Mutating a minibinder against a Chelatococcus phage protein

The target is a phage tail assembly chaperone-like domain-containing protein from unclassified Chelatococcus, and the sequence may cover just one domain.

Target sequence: MKRFVHYDPATLRIIQDNVGLDLVERPGLATAELPGNTPLGITDETHRIDPETLTVLPRPEAFTWGQALTVEAVRILRNGELIVTDAFMVPDRPISSELRDAWATYRQALRDLPDAGDAAAMVAAWPIRPDGIDAVIHLRTD

Starting binder: GIKPYYNAPVHGDYADVIVQDEDDPDKRIELRLPKPKAIELMDKILNADDLTFEEAEEIIEEVLQ

Folding the sequences together gives this model.
């Protein structure tokens, strides 16, 4: 078994947390292997990539993502959020038409984020999910 | 044996869990679960030795009730 993350090589932000039989590469992202006993649920709030060794380390309390955020990193986050929310758009999912419309509106706002401009503008324009969760709360500057 | 996969964007509430029979391509389960549930499932699968696909199905049923 292989324990690993994918990260954005430009920002060193961790994008995906993985376990699998073999390492799986993701186009546009770099891969960092972890000790096999590392608990699942690593996030970019809890861990970072060491710029010197390219290994996974606990995130220091003073580190903020806003200092190194790129448009490419935000686009990758946006694409991940579209993938996660695909399940709400399936025709046979038993949700109200109002909730489905709210998710469709959220997803359209995600598609429009690149129109906002740079990475900071895209994060500022990022909508709140219909379930009340702020997917980018850790990236917002006040 | 089986080939388990866990894949989750670090942002968002859901993870994908895939359980594939090592030899039979028709024996495959794909789940999209809330992260706490997906992690519970993967912890059980990864702590077990040499699961059959049918044994993994039993673990999935137990976790998902």
């Amino acid at each position: 078994m292989k324990r690993f993350v994918h990260y954005d090589p430009a920002t060193l932000r961790i994008i995906q947390d993985n376990v699998g039989l073999d390492l799986v590469e993701r186009p546009g992202l770099a891969t960092a292997e972890l000790p096999g006993n590392t608990p699942l649920g690593i996030t970019d709030e809890t861990h970072r990539i060491d710029p010197e060794t390219l290994t996974v380390l606990p995130r220091p309390e003073a580190f903020t993502w806003g200092q190194a955020l790129t448009v490419e990193a935000v686009r990758i986050l946006r694409n991940g959020e579209l993938i996660v929310t695909d399940a709400f758009m399936v025709p046979d999912r038993p949700i109200s038409s109002e909730l489905r419309d709210a998710w469709a509106t959220y997803r359209q706002a995600l598609r429009d984020l690149p129109d906002a401009g740079d990475a900071a503008a895209m994060v500022a324009a990022w909508p709140i999910r219909p379930d009340g969760i702020d997917a980018v709360i850790h990236l917002r500057t006040d | 044996g089986i080939k388990p996969y866990y894949n989750a964007p670090v942002h968002g509430d859901y993870a994908d869990v895939i359980v594939q029979d090592e030899d039979d391509p028709d024996k495959r389960i794909e789940l999209r679960l809330p992260k706490p549930k997906a992690i519970e499932l993967m912890d059980k699968i990864l702590n077990a030795d040499d699961l059959t696909f049918e044994e993994a199905e039993e673990i999935i049923e137990e976790v998902l009730q």

All structures and binding effects described here are computed predictions, and none has been measured.

The first mutant changes the starting binder's tyrosine 5 to leucine, alanine 8 to glutamine and valine 10 to isoleucine. Computed binding goes down sharply. In the starting design, Tyr5 and Ala8 sit on the binder's first strand, Tyr5 against the target's Gly20 and Ala8 making a backbone hydrogen bond to its Asp17. Val10, in the following loop, lies against target Ile14, Ile15, Gln16, Thr43 and Asp44 and pairs its backbone with Ile15. The mutant cannot be placed reliably, and no single mutation can be blamed. The starting design remains the reference, meaning the best design so far, on which each mutant is built.

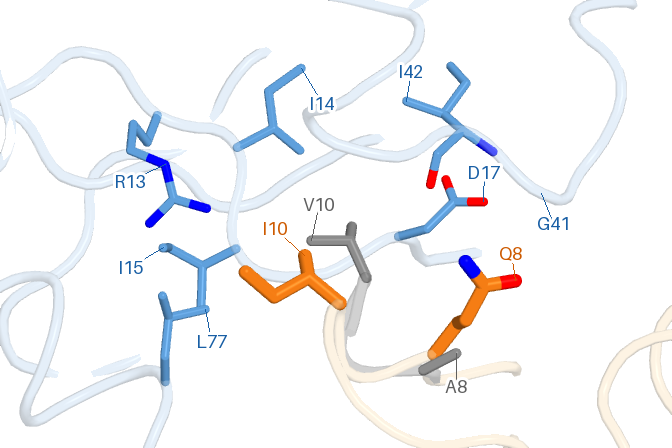
Valine 10 to isoleucine and alanine 8 to glutamine, overlaid on the earlier pose near target Ile14, Ile15 and Asp17, with old side chains gray, new ones orange and target residues blue. The close-ups each come from a single predicted structure, whose polar contacts are dashed; only those that persist from model to model count as bonds in the text.

Changing alanine 8 to tryptophan alone ranks far lower, with no dependable binding mode. Tryptophan has the same backbone groups that alanine offers to target Asp17, so the likely problem is fitting its large ring where the strands meet.

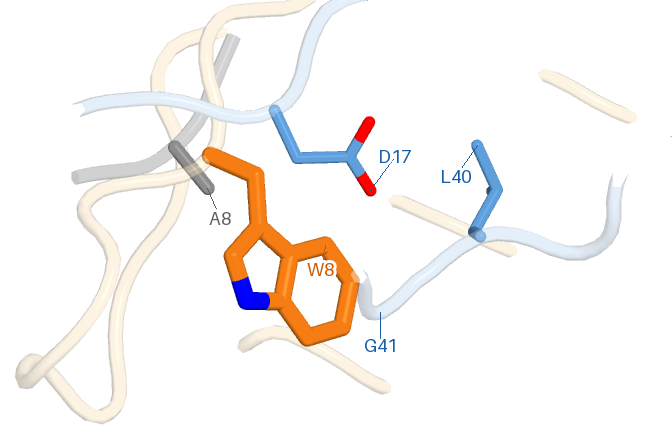
Alanine 8 to tryptophan, beside target Asp17, Leu40 and Gly41.

With lysine 3 changed to valine, predicted binding is improved. Lys3, early in the first strand, touches target Leu21, while Val3 touches both Leu21 and Met1. Valine favors strands and is hydrophobic, which plausibly suits these neighbors better than a flexible, charged lysine. Elsewhere, binder Met42 gains contact with target Val19, and binder Asn7 loses its hydrogen bond to target Gln16. This mutant becomes the reference.

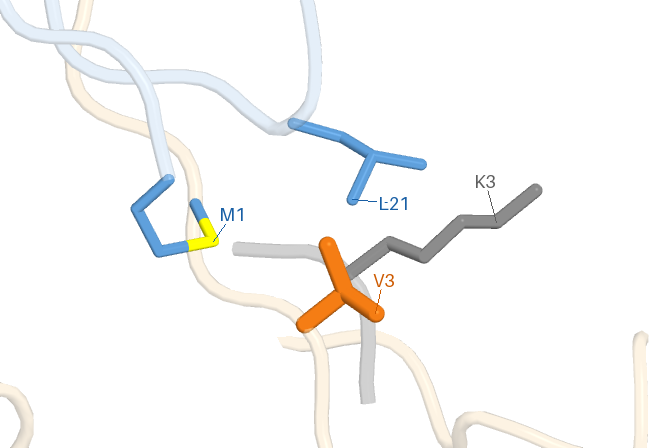
Lysine 3 to valine, with target Met1 and Leu21.

Next come tyrosine 6 to valine, alanine 8 to serine and histidine 11 to lysine, and predicted binding is greatly reduced. In the reference, Tyr6 rests against target Asp17, Val19 and Leu40 and forms a backbone hydrogen bond with Val19. His11, in the loop, touches and hydrogen bonds to target Asp44. Lysine might seem a natural partner for that acid, but the mutant has no trustworthy pose in which to check, and its effect cannot be separated from those of the smaller residue at 6 and the serine at 8.

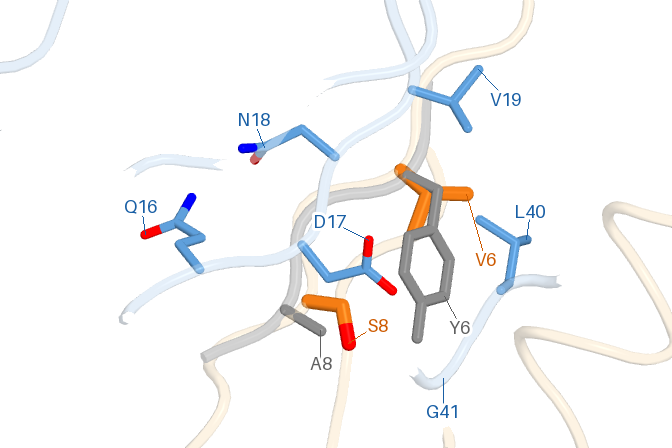
Tyrosine 6 to valine and alanine 8 to serine, overlaid on the earlier pose near target Asp17, Val19 and Leu40.

Valine 10 to isoleucine together with methionine 42 to tyrosine ranks lower. Ile10 keeps valine's contacts and also reaches the target's Ile42. On the binder's first helix, Tyr42 meets target Val19 and Leu40 just as methionine does. Binder His11 loses its close packing with target Asp44, which may contribute, but the contacts do not say which mutation is responsible.

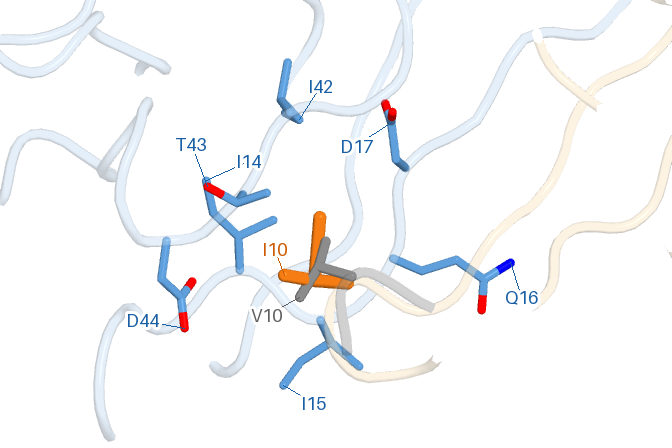
Valine 10 to isoleucine, among target Ile14, Ile15, Gln16, Ile42 and Thr43.

When tyrosine 6 goes to glutamine, computed binding drops steeply and the complex is no longer predicted with confidence. Glutamine could still make the backbone bond to target Val19, but it lacks the broad ring that covers Val19 and Leu40. Since this is a single mutation, it suggests that the strand pairing needs support from that side chain.

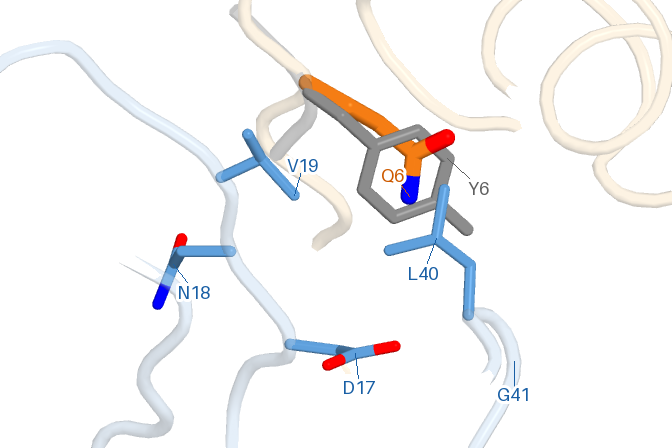
Tyrosine 6 to glutamine, overlaid on the earlier pose near target Asp17, Val19 and Leu40.

Changing proline 9 to asparagine leaves predicted binding essentially unchanged. Pro9, at the end of the first strand, only grazes target Ile15 and Gln16, whereas Asn9 forms a hydrogen bond with Gln16. A new hydrogen bond can be worth little when it merely replaces bonds to water, which may be the case here. The reference keeps its proline.

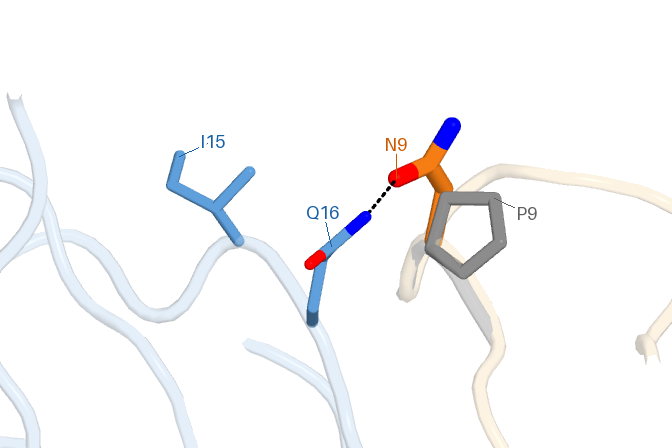
Proline 9 to asparagine, next to target Ile15 and Gln16.

Valine 10 to isoleucine, now by itself, ranks lower. Ile10 retains the backbone bond to target Ile15 and the contacts with Ile14, Ile15, Gln16 and Thr43, and it adds Ile42 and Asp44. Touching more of the target is therefore no guarantee of a better design. The extra carbon may crowd a tight, partly polar site, and this mutation could account for the earlier loss alongside Tyr42.

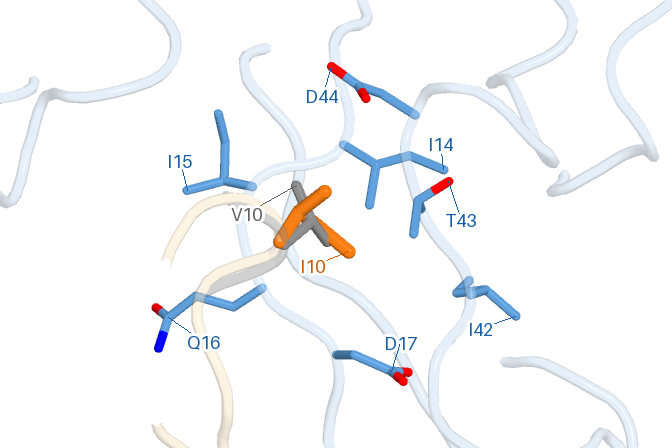
Valine 10 to isoleucine, with the old binder overlaid on the new pose near target Ile15, Ile42, Thr43 and Asp44.

For alanine 8 to glutamine plus leucine 46 to glutamate, predicted binding is much reduced, and the binder's position becomes uncertain. Leu46, on the first helix, only brushes target Val19 in the reference, and glutamate would bring a charge near that hydrophobic residue. Gln8 adds bulk at the backbone pairing with target Asp17. Either could be harmful.

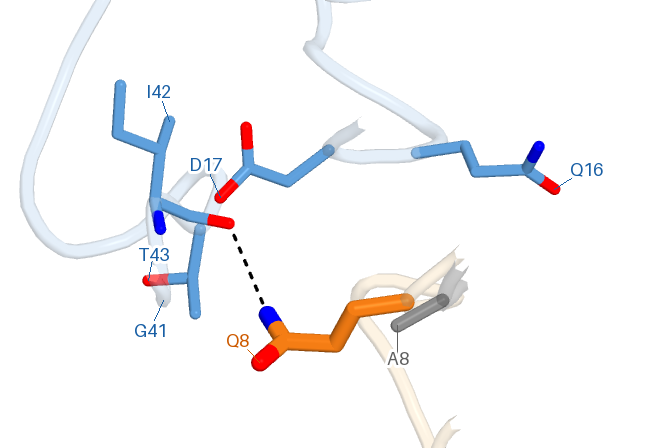
Alanine 8 to glutamine, near target Gln16, Asp17 and Gly41.

The next mutant combines tyrosine 5 to arginine, valine 10 to glutamate and histidine 11 to phenylalanine. Computed binding goes down. Tyr5 lies against target Gly20 and Leu21, while Arg5 only skims Val19 and Gly20. Glu10 keeps the backbone bond to target Ile15 and forms a salt bridge with Arg13, but it also sits close to the like charge of Asp44. Phe11 cannot make histidine's hydrogen bond to Asp44 and makes only faint contact with Arg13. The salt bridge, and a new contact between binder Tyr6 and target Asn18, apparently do not offset these costs.

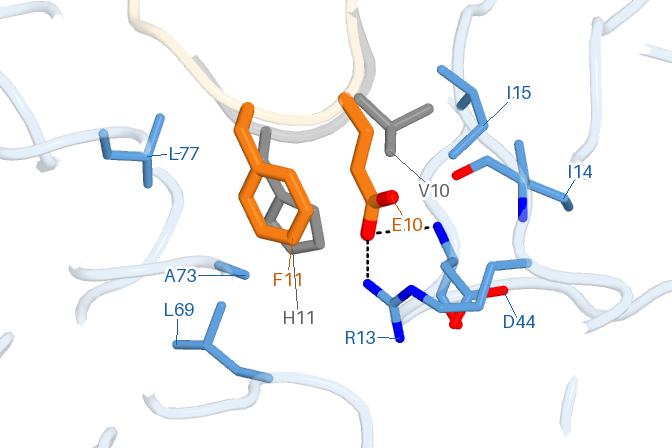
Valine 10 to glutamate and histidine 11 to phenylalanine, with the old binder overlaid on the new pose near target Arg13, Ile15 and Asp44.

Proline 4 to arginine with alanine 8 to leucine ranks far lower and yields no convincing complex. The strand residue Pro4 normally touches target Met1, and arginine replaces its compact ring with a long, charged chain. Leu8 again enlarges the residue paired with target Asp17. That fits the tryptophan result, although arginine may share the blame.

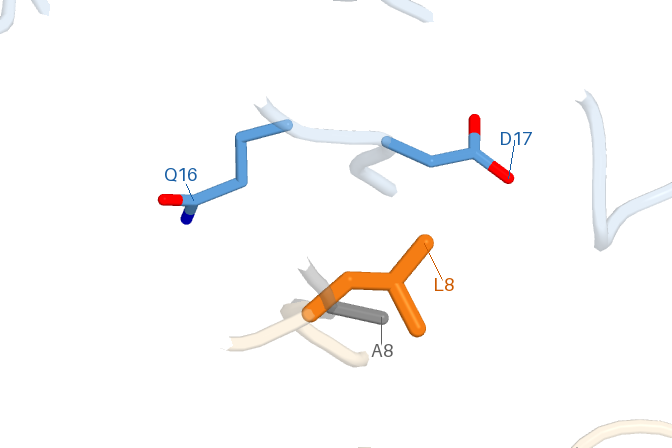
Alanine 8 to leucine, overlaid on the earlier pose beside target Gln16 and Asp17.

Changing tyrosine 6 to methionine, valine 10 to methionine and histidine 11 to tyrosine sends computed binding far down. This removes the ring against target Val19 and Leu40, lengthens the side chain beside Ile15 and replaces the hydrogen bond partner of Asp44. Without a reliable pose, their separate effects are unknown.

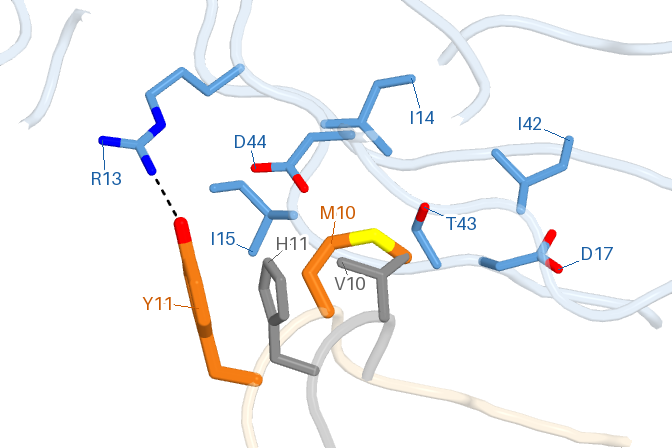
Valine 10 to methionine and histidine 11 to tyrosine, near target Arg13, Ile15, Thr43 and Asp44.

With tyrosine 6 to methionine and valine 10 to isoleucine, predicted binding is heavily reduced. Ile10 alone costs less and keeps a defined pose, whereas this pair does not. That points to Met6 as an added burden, and suggests that a flexible hydrophobic chain cannot stand in for tyrosine's ring against target Val19 and Leu40.

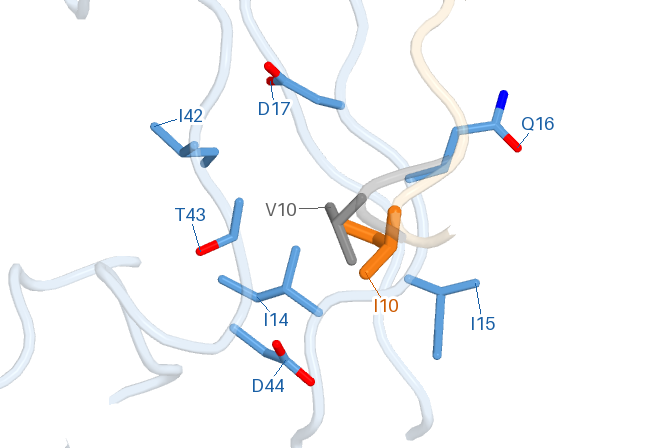
Valine 10 to isoleucine, overlaid on the earlier pose near target Ile14, Ile15 and Thr43.

A mutant carrying tyrosine 5 to alanine, valine 10 to glycine and leucine 46 to methionine ranks lower. Ala5 loses target Leu21 and only grazes Val19 and Gly20. Gly10 keeps the backbone bond to target Ile15 but none of valine's packing. Met46 makes firmer contact with target Val19 than leucine does, while binder Tyr6 loses its packing there. The lost surface probably outweighs what methionine adds.

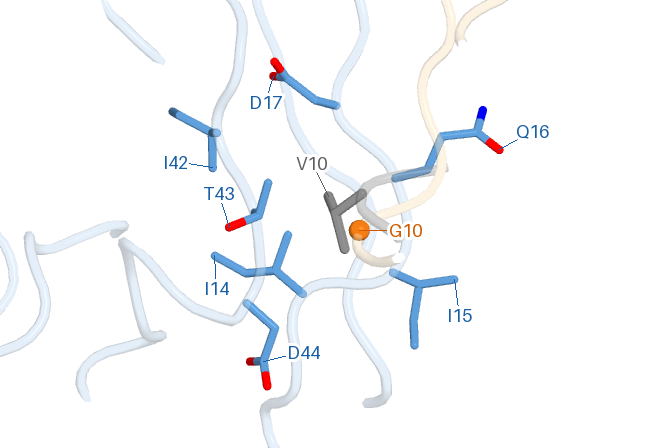
Valine 10 to glycine, near target Ile14, Ile15, Gln16 and Thr43.

Pairing alanine 8 to tyrosine with valine 10 to isoleucine reduces predicted binding severely, leaving no credible pose. The loss exceeds that of Ile10 alone, so the ring at position 8 likely contributes, perhaps by obstructing the backbone's approach to target Asp17.

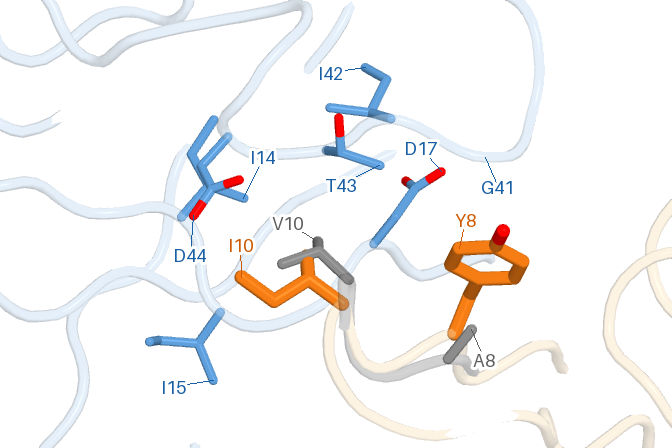
Alanine 8 to tyrosine and valine 10 to isoleucine, near target Ile15, Asp17, Gly41 and Ile42.

Valine 10 to tyrosine ranks far lower, and the prediction no longer settles on a binding mode. Valine fits between target Ile14, Ile15, Gln16 and Thr43. Taken with the isoleucine result, this suggests that the site has little spare room, with a small enlargement costing something and a large one much more.

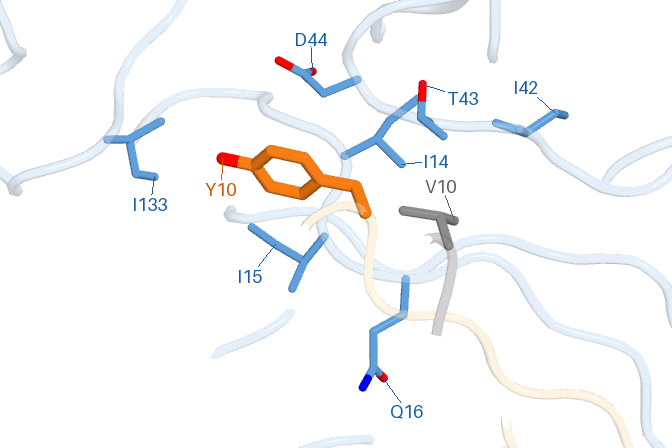
Valine 10 to tyrosine, among target Ile14, Ile15, Gln16, Thr43 and Asp44.

When glycine 12 becomes aspartate and aspartate 13 becomes leucine, computed binding goes up. Neither loop position has a lasting contact with the target, before or after. Binder Tyr6 gains contact with target Asn18, and binder His11 loses its packing with target Asp44. These shifts do not clearly explain the gain, though a change in the loop's preferred shape is possible. Both mutations join Val3 in the reference.

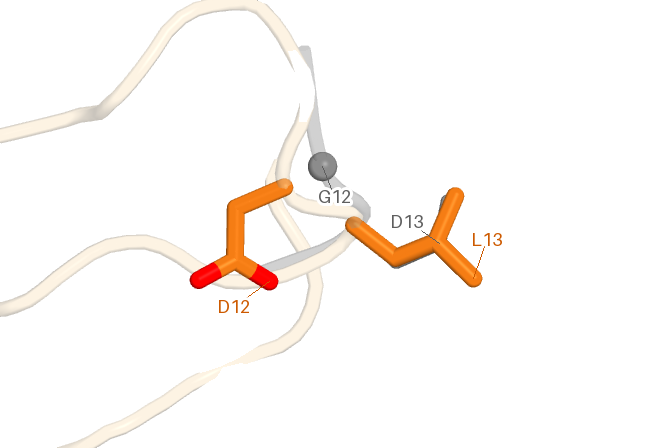
Glycine 12 to aspartate and aspartate 13 to leucine, with no target residue close enough to be drawn.

Proline 9 to serine, valine 10 to serine and glutamine 20 to glutamate together rank higher. In the current reference Pro9 rests against target Gln16, while Ser9 only lightly touches Ile15 and Gln16. Ser10 gives up valine's packing with target Ile14 and Ile15 but keeps the Thr43 contact and the backbone pairing with Ile15, and it adds hydrogen bonds to the target backbone at Ile14 and Asp44. Position 20, on the second strand, has no stable target contact in either form. Binder His11 regains its packing with target Asp44, and binder Tyr6 loses its contact with target Asn18. A small hydroxyl suits a tight site lined with backbone groups, making Ser10 a plausible source of the gain, but it is not tested alone. All three mutations are kept.

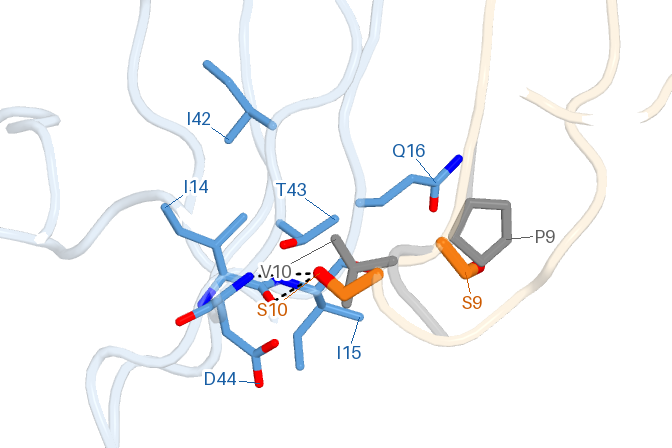
Proline 9 to serine and valine 10 to serine, with target Ile14, Ile15, Gln16, Thr43 and Asp44.

This last mutant is the best design overall, carrying Val3, Ser9, Ser10, Asp12, Leu13 and Glu20. It ranks far higher than the starting binder, and its interface is predicted with confidence.

Final binder: GIVPYYNASSHDLYADVIVEDEDDPDKRIELRLPKPKAIELMDKILNADDLTFEEAEEIIEEVLQ

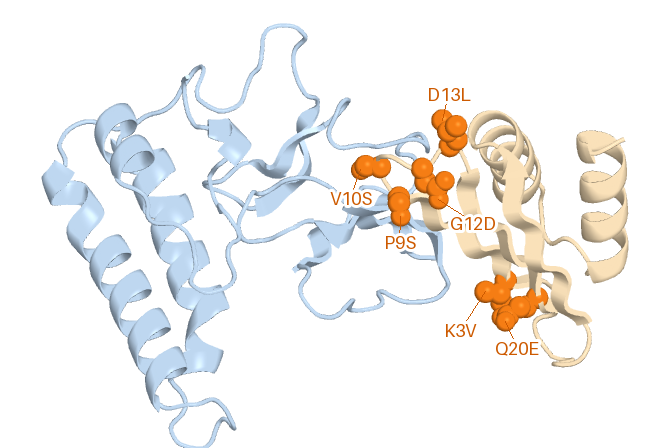
The whole final complex, with the target pale blue, the binder pale orange and side chains that differ from the start shown as orange spheres.

For this target, the predictions favor a binder whose positions 6, 8 and 10 pair by their backbones with target Val19, Asp17 and Ile15. Position 6 does best as tyrosine, covering target Val19 and Leu40, and position 8 as alanine, since every mutant with something larger there ranks far lower. Position 10 favors a small side chain that still makes contacts, either valine or, in the best combination, serine. Valine at 3 suits the hydrophobic Met1 and Leu21 of the target.

Less directly tested, but worth keeping, are Pro4 against target Met1, Tyr5 against Gly20 and Leu21, Asn7 bonded to Asn18, His11 bonded to Asp44, and the hydrophobic helix residues Ile39 and Met42 over Leu40. Position 9 appears tolerant, and the loop at 12 and 13 can matter without touching the target. The predictions argue against adding bulk at 8 or 10, removing the ring at 6, or assuming that an extra contact will improve a design.